# Fitting a helical minibinder to a lysozyme inhibitor domain

How does a helix grip a β-sheet? The target, a C-type lysozyme inhibitor domain-containing protein from Paracoccaceae, presents aromatic and aliphatic side chains on its strands, bordered by acidic residues and glycine-rich loops. A binder has to cover the greasy parts while leaving polar groups with a partner or access to water.

The target sequence: MRYLLLSLLLATPALAESQRDGFTCAVLRSCDLQGTCTEGGEGFDLAFLGGGLEVAMNGDHLSPVYDGVLQTAAWESAGRIYQLRFTGDGAGLLTASPVEGSADEAALMTIHCSPE

The starting 68-residue minibinder: DLEREIRFHFLMAVLGGSREIRKELKRIAEEGIENPELPEEYRRLLRELYENTRAFFEQDEEAEEAER

Predicted complex (target, then binder):
């Protein structure tokens, strides 16, 4: 009997269904509340997997909350709350604020996501 | 290549588009997946895009039901 070949057939559909559409998201500009802006910054990854959205940031792999009416994704990483509003064609506006502490530590960033 | 460009624009339109745009993207994918006049590679691409974004379409539908 050829049960080894049957086992291989059963495994292949699961691999095909785990396709990932990944994007590298770069920070183009970052400004603080004092009006000081810098070019660039530490980026993050965005991916479509399993029918939904994943974010990879600071070594974390996260499933953000997404709201289609507000066109916004939100997540927490490394003590900060991030909110990303997609503005079209891979561009976005990202805010970061501390989970605990002063809102004066908030930052506003422009970002661009491109295919991995 | 054309498939990569379609993939980028579809996915970014899902994220940054209105609910109406996502409805149209959903319709295009659902109809294209079953359209025998499309080459198999494009039907496969649309199936992948649909499967990778279905949570977004489901969220829109739930929101519309809640709003009636």
């Amino acid at each position: 009997m050829r049960y080894l070949l049957l086992s291989l057939l059963l495994a292949t559909p699961a691999l095909a269904e785990s396709q990932r559409d990944g994007f590298t998201c770069a920070v183009l500009r970052s400004c603080d509340l004092q009006g000081t802006c810098t070019e660039g910054g530490e980026g993050f990854d965005l991916a479509f997997l399993g029918g939904g959205l994943e974010v990879a940031m600071n070594g974390d792999h996260l499933s953000p909350v997404y709201d289609g009416v507000l066109q916004t994704a939100a997540w927490e990483s490394a003590g900060r709350i991030y909110q990303l509003r997609f503005t079209g064609d891979g561009a976005g506006l990202l805010t970061a604020s501390p989970v605990e502490g002063s809102a004066d530590e908030a930052a506003l960033m422009t970002i661009h996501c491109s295919p991995e | 290549d054309l498939e990569r460009e379609i993939r980028f624009h579809f996915l970014m339109a899902v994220l940054g588009g209105s609910r109406e745009i996502r409805k149209e993207l959903k319709r295009i994918a659902e109809e294209g997946i079953e359209n025998p006049e499309l080459p198999e590679e494009y039907r496969r691409l649309l199936r992948e895009l649909y499967e990778n974004t279905r949570a977004f379409f489901e969220q829109d539908e739930e929101a519309e039901e809640a709003e009636r």

Every structure and binding outcome here is computed, with no measurement behind it. Each variant is built on the best design so far, called the template, and compared with it. Mutations are always in the binder.

## F56->V

F56, on the binder's third helix, lies against target F48, G52, L53 and Y66. F56->V is computed to be unfavorable, and the starting design remains the template. The variant has no reliable docked structure, but valine probably cannot span the patch that the ring covers.

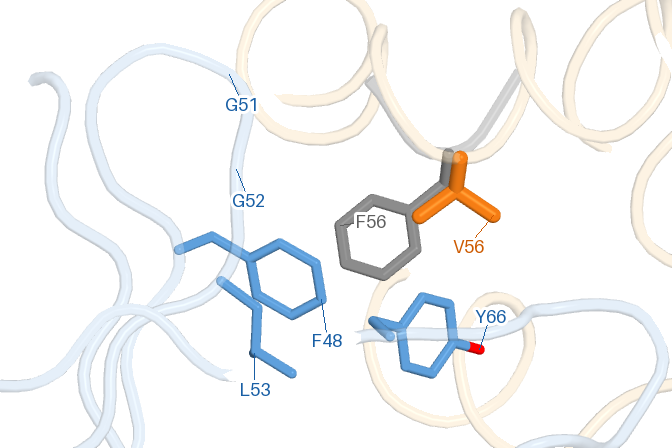
F56->V near target F48, L53 and Y66, with the old side chain gray, the new one orange and target residues blue. These views use one predicted model apiece and draw its polar contacts as dashes; a bond that most other predictions lack is treated as absent in the text.

## M12->Y and R54->Q

M12 in the first helix contacts target F23 and G90, while R54 in the third only grazes target G51. With M12->Y and R54->Q together, predicted affinity is lower, and both are dropped. No clear binding mode emerges. A rigid tyrosine may fit poorly where methionine can flex, though either mutation could be responsible.

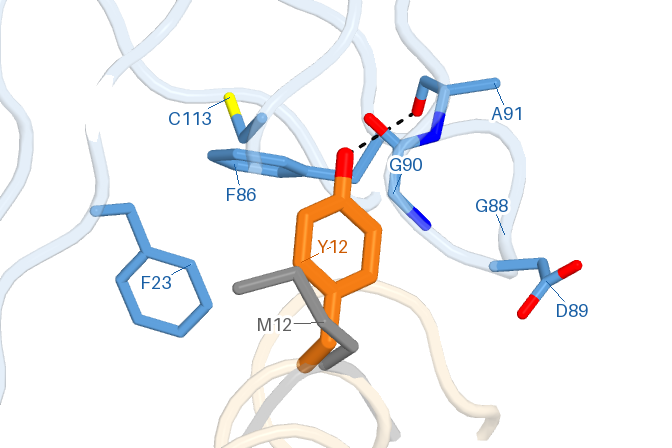
M12->Y beside target F23, F86 and G90.

## L15->F

L15, late in the first helix, touches target F48, L53 and F86 and makes a backbone hydrogen bond to Y66. L15->F brings a predicted gain and enters the template.

The ring keeps those interactions and also packs against target Y66, A73 and L84. Nearby, binder M12 trades target G90 for F86. Phenylalanine likely fills a hydrophobic hollow that leucine only partly occupies.

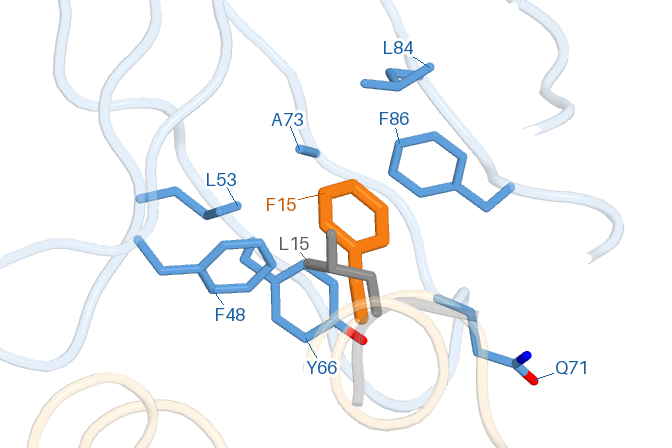
L15->F among target F48, L53, Y66, A73, L84 and F86.

## F56->L

F56->L puts leucine in place of the ring that covers target F48, G52, L53 and Y66. The variant scores far below the template and is discarded. Its placement on the target is uncertain. With valine also disfavored, the position seems to need a broad, flat side chain as well as hydrophobicity.

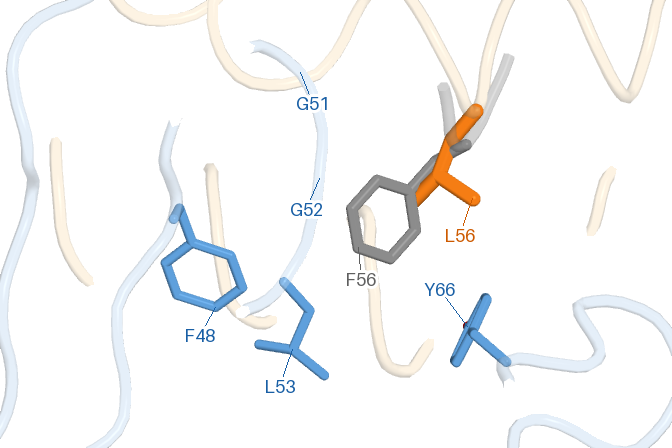
F56->L facing target F48, G52, L53 and Y66.

## F8->S

In the current template, the first helix's F8 rests on target F23, D89, G90 and P115. The predicted effect of F8->S is positive, so serine is carried forward.

S8 still touches target F23 and P115, while binder M12 regains target G90 and binder F15 reaches target L46. Removing a bulky ring beside the acidic loop may let the helix settle more comfortably.

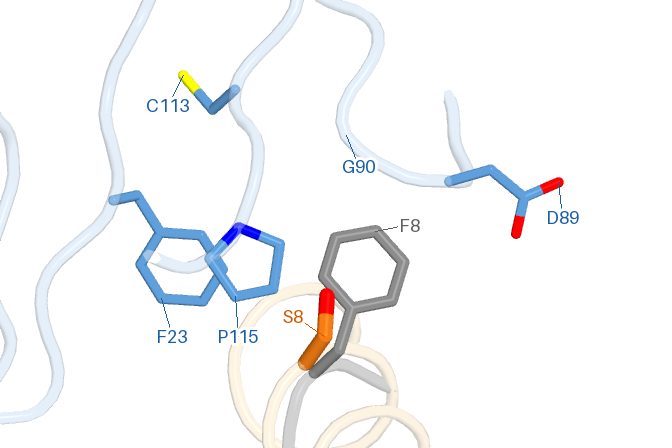
F8->S near target F23, D89, G90 and P115.

## D60->N

D60, on the third helix, only brushes target G68. Removing its charge with D60->N causes a large predicted loss, and aspartate stays.

N60 has no persistent partner on the target. Binder G17 gains a backbone hydrogen bond to target Q71, and binder F15 loses target L46. These small shifts do not explain so large an effect.

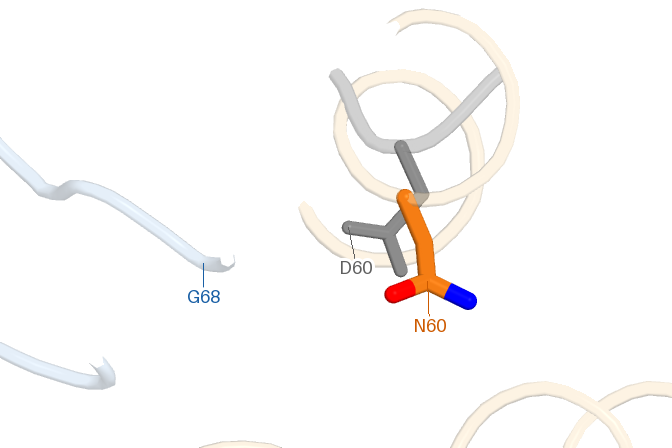
D60->N beside target G68.

## G17->T

G17 sits in the loop after the first helix, in slight contact with target Q71. G17->T is computed to be strongly unfavorable and is not kept. There is no trustworthy complex to inspect. Glycine allows backbone angles that β-branched threonine resists, and this turn may depend on them.

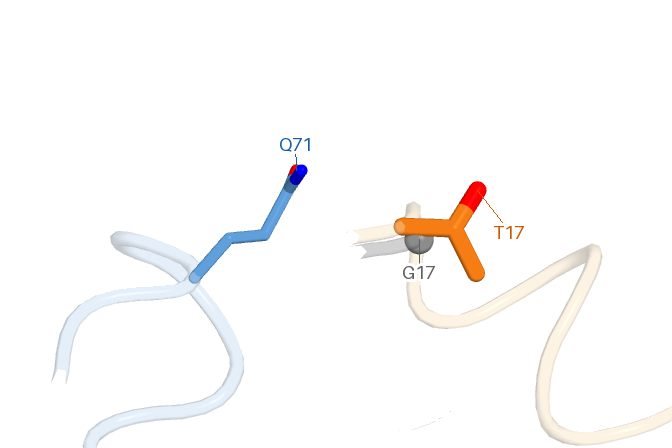
G17->T near target Q71, with the variant laid onto the template's pose.

## A55->V and Q59->E

On the third helix, A55 shares a backbone hydrogen bond with target G51. Q59 packs against target Y66 and hydrogen-bonds to the backbones of Y66 and G68. Combining A55->V with Q59->E gives much lower predicted affinity, leaving the template unchanged.

The docking is unresolved. Valine could crowd the target's glycine loop, or glutamate could suffer from losing the amide donor and bringing a charge near target D67.

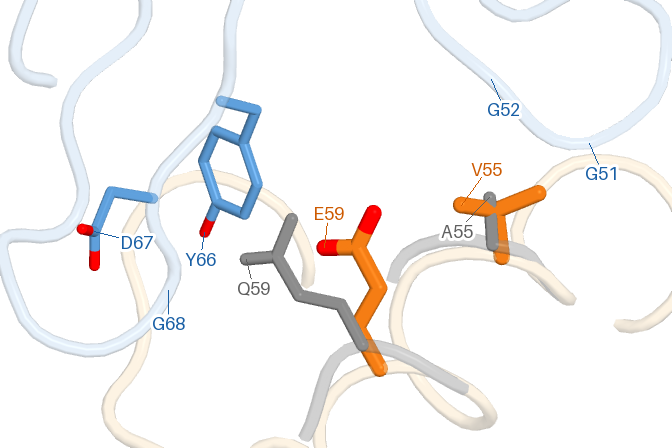
A55->V and Q59->E with target G51, G52, Y66, D67 and G68.

## N52->D and R54->Q

The third helix's N52 packs on target F48 and hydrogen-bonds to D21 and the backbones of Q19 and F48. Binder R54 skims target G51. N52->D with R54->Q scores well below the template, and neither is adopted.

No dependable pose results. Aspartate is the likelier cause, since it replaces a hydrogen-bond donor with a negative charge beside target D21, but the pair cannot establish that.

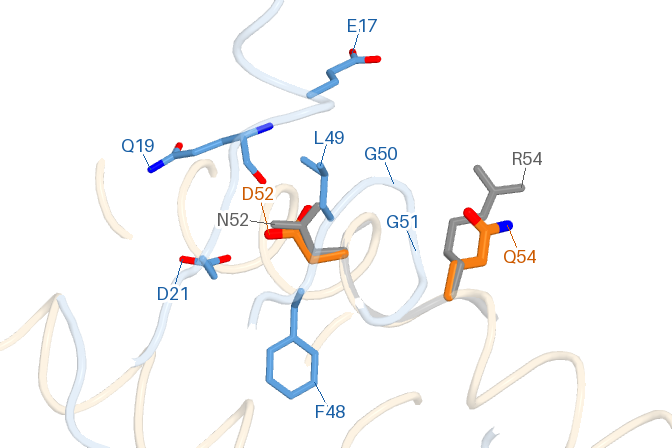
N52->D and R54->Q near target Q19, D21, F48 and G51, laid onto the template's pose.

## S8->V

Binder S8 touches target F23 and P115. For S8->V, the predicted effect is strongly negative, so serine remains.

Valine retains target P115 but loses F23, and binder F15 loses target L46. Both hydrophobic residues tried here fare worse than serine, suggesting a preference for something small and polar.

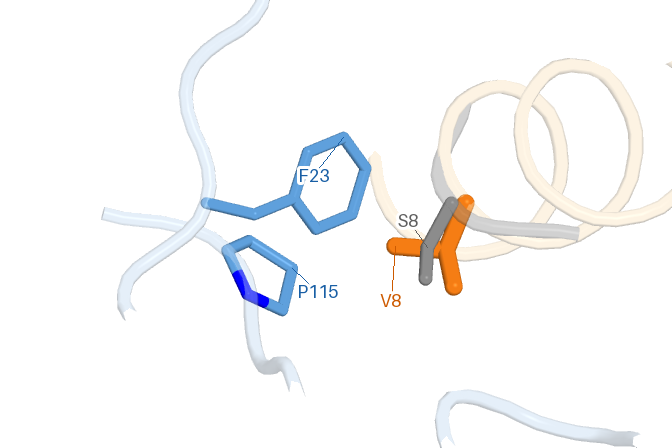
S8->V next to target F23 and P115.

## R4->K and S18->G

Early in the first helix, R4 packs against target P115 and hydrogen-bonds to its backbone. The loop residue S18 lightly touches target Q71. R4->K plus S18->G is computed to be favorable, and both join the template.

K4 stays against target P115 but bonds to the backbone of E116, while G18 remains marginal. Either lysine's fit at the target's chain end or a freer binder loop could help. Binder F15 loses target L46 here too, so that contact appears dispensable.

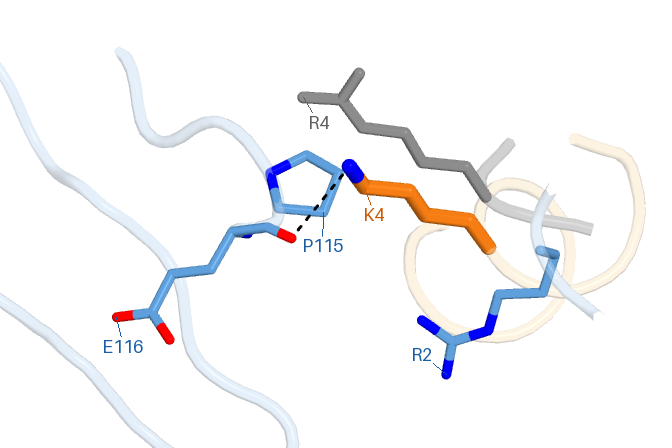
R4->K beside target P115 and E116.

## A55->G

Binder A55 meets target G51 through a backbone-to-backbone hydrogen bond. With A55->G, predicted affinity is higher, and this variant becomes the template.

The bond persists and no new contacts appear. Glycine usually costs helix stability, but here losing the methyl group may ease the close approach of the two backbones.

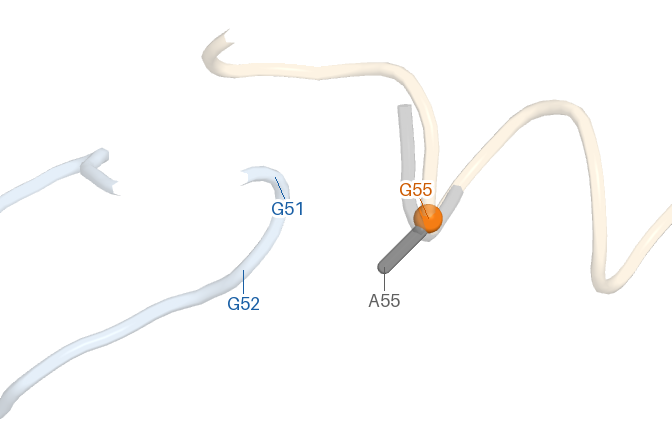
A55->G against target G51 and G52.

## G16->D

G16 ends the first helix with a backbone hydrogen bond to target Q71. G16->D produces a predicted loss and is set aside.

D16 keeps that bond and adds contact with target F86. Binder G17 loses its bond to target Q71, and binder N52 swaps a bond to the backbone of target F48 for one to G51. Pressing a carboxylate against a hydrophobic ring may cost more than the added contact returns.

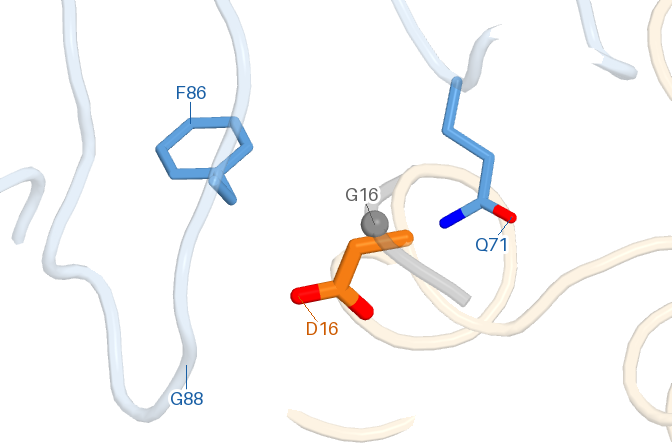
G16->D near target Q71, F86 and G88.

## K4->R and Q59->L

Binder K4 contacts target P115 and the E116 backbone, while binder Q59 rests on target Y66 and bonds to the Y66 and G68 backbones. The variant carrying K4->R and Q59->L scores below the template, which stands.

R4 returns to the backbone of target P115. L59 cannot make glutamine's hydrogen bonds and hardly reaches target Y66. That is a plausible cause, although arginine may contribute.

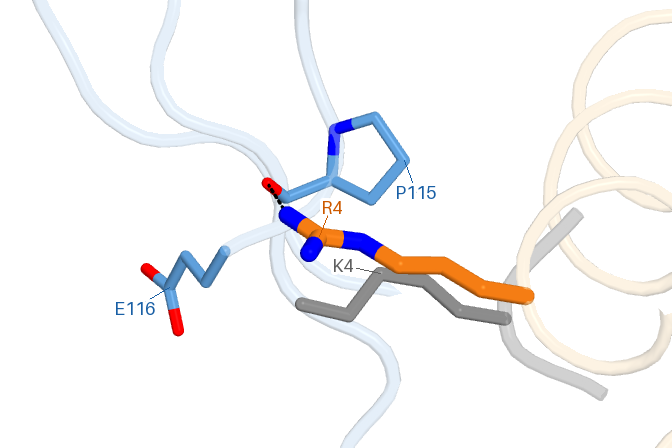
K4->R alongside target P115 and E116.

## M12->I and F15->Y

Binder M12 now contacts target F23 and F86. Binder F15 sits among target F48, L53, Y66, A73, L84 and F86. Together, M12->I and F15->Y are computed to be highly unfavorable, and both are rejected.

The complex cannot be placed with confidence. Tyrosine may bury an unpaired hydroxyl in the hollow, or branched isoleucine may lack methionine's reach.

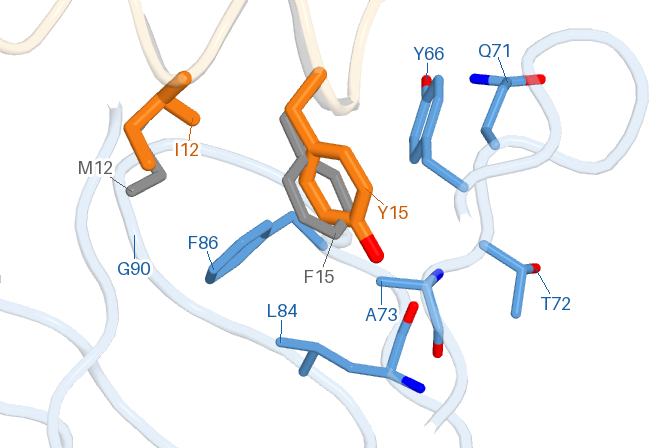
M12->I and F15->Y near target Y66, A73, L84, F86 and G90, laid onto the template's pose.

## G18->H and L45->M

The binder's loop residue G18 is at the fringe of target Q71, and L45 in the third helix has no lasting target contact. G18->H with L45->M yields a predicted gain, and the template takes both.

H18 remains peripheral and M45 stays off the interface, while binder G16 and G17 lose their backbone bonds to target Q71. The contacts offer no explanation for the gain.

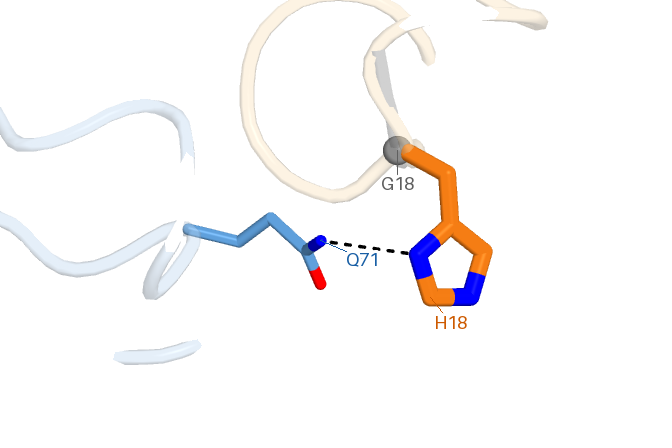
G18->H beside target Q71.

## Q59->Y

Binder Q59 lies on target Y66 and hydrogen-bonds to the Y66 and G68 backbones. Predicted affinity is far lower for Q59->Y, so glutamine is retained.

Y59 instead bonds to target D67 and packs against D67 and G68, and binder G16 recovers its bond to target Q71. The new interactions apparently cannot replace the amide's fit to the target backbone, consistent with the variants containing glutamate or leucine here.

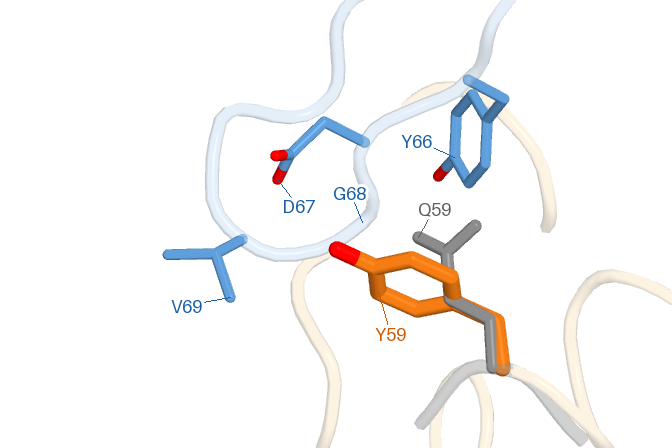
Q59->Y with target Y66, D67, G68 and V69.

## S8->F and F15->L

Binder S8 touches target F23 and P115, and binder F15 occupies the hollow reaching to target A73 and L84. S8->F and F15->L restore the starting residues. The result is a large predicted loss, and neither reversal is kept.

F8 spreads over target D89 and G90 again, while L15 falls short of A73 and L84. Binder H9 loses its hydrogen bond to target D89, and binder F56 loses target L53. This agrees with the earlier single mutations at both positions.

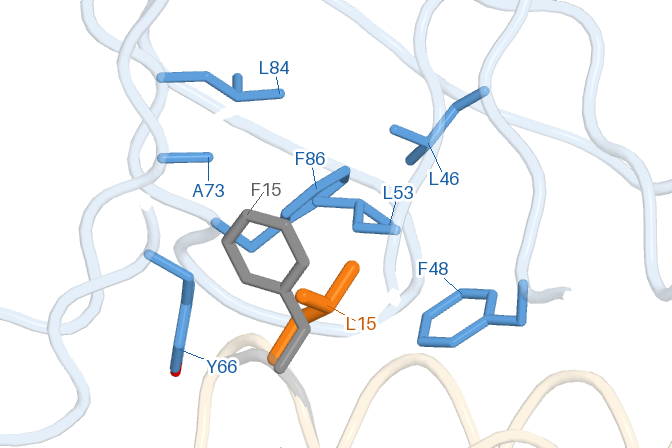
F15->L among target F48, L53, A73, L84 and F86.

## R54->M

Binder R54 makes only glancing contact with target G50 and G51. R54->M is computed to be about neutral, and the template keeps arginine.

M54 just grazes target G51. The position seems tolerant, which casts suspicion on the mutations paired with R54->Q earlier, though glutamine is never tested alone.

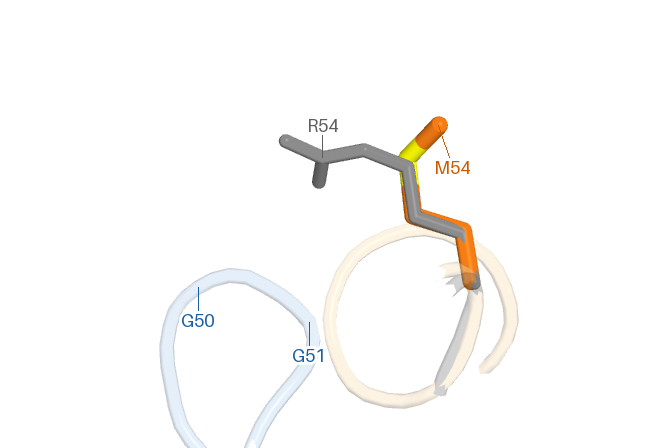
R54->M near target G50 and G51.

## What this target wants

The best design is the variant that introduces G18->H and L45->M, and it also carries R4->K, F8->S, L15->F and A55->G. Its modelled interface is confident, and its predicted affinity is far higher than the starting design's.

The final sequence: DLEKEIRSHFLMAVFGGHREIRKELKRIAEEGIENPELPEEYRRMLRELYENTRGFFEQDEEAEEAER

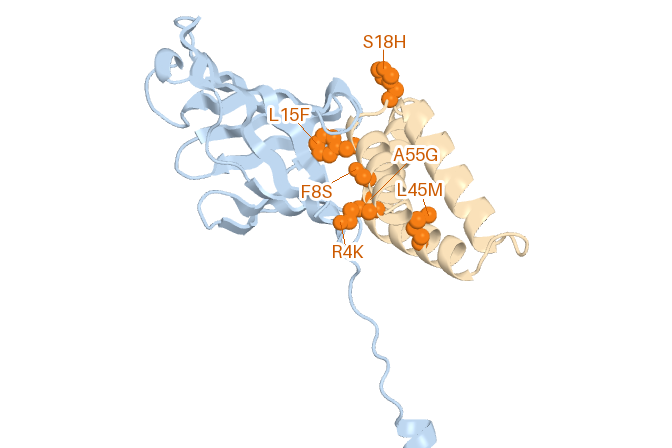
The final complex, with the target pale blue, the binder pale orange and side chains that differ from the start as orange spheres.

The predictions favor phenylalanine at binder positions 15 and 56, the first reaching target A73 and L84 and the second covering F48, L53 and Y66. Binder L11 and M12 extend this hydrophobic core over target F23. Beside it, small residues do best: serine at position 8 and glycine at 55.

Around the rim, the favored design uses amides at binder N52 and Q59 to bond to the target backbone, although the evidence for N52 comes from a double mutation. Binder R7 pairs with target D21, binder H9 bonds to target D89, and binder R22 bonds to target Y66 and G68, though these binder residues are never varied.

The predictions argue against aliphatic replacements for binder F56, leucine at 15, hydrophobic bulk at 8, aspartate at 16 and threonine at 17. They also favor keeping binder D60, for reasons its contacts do not reveal.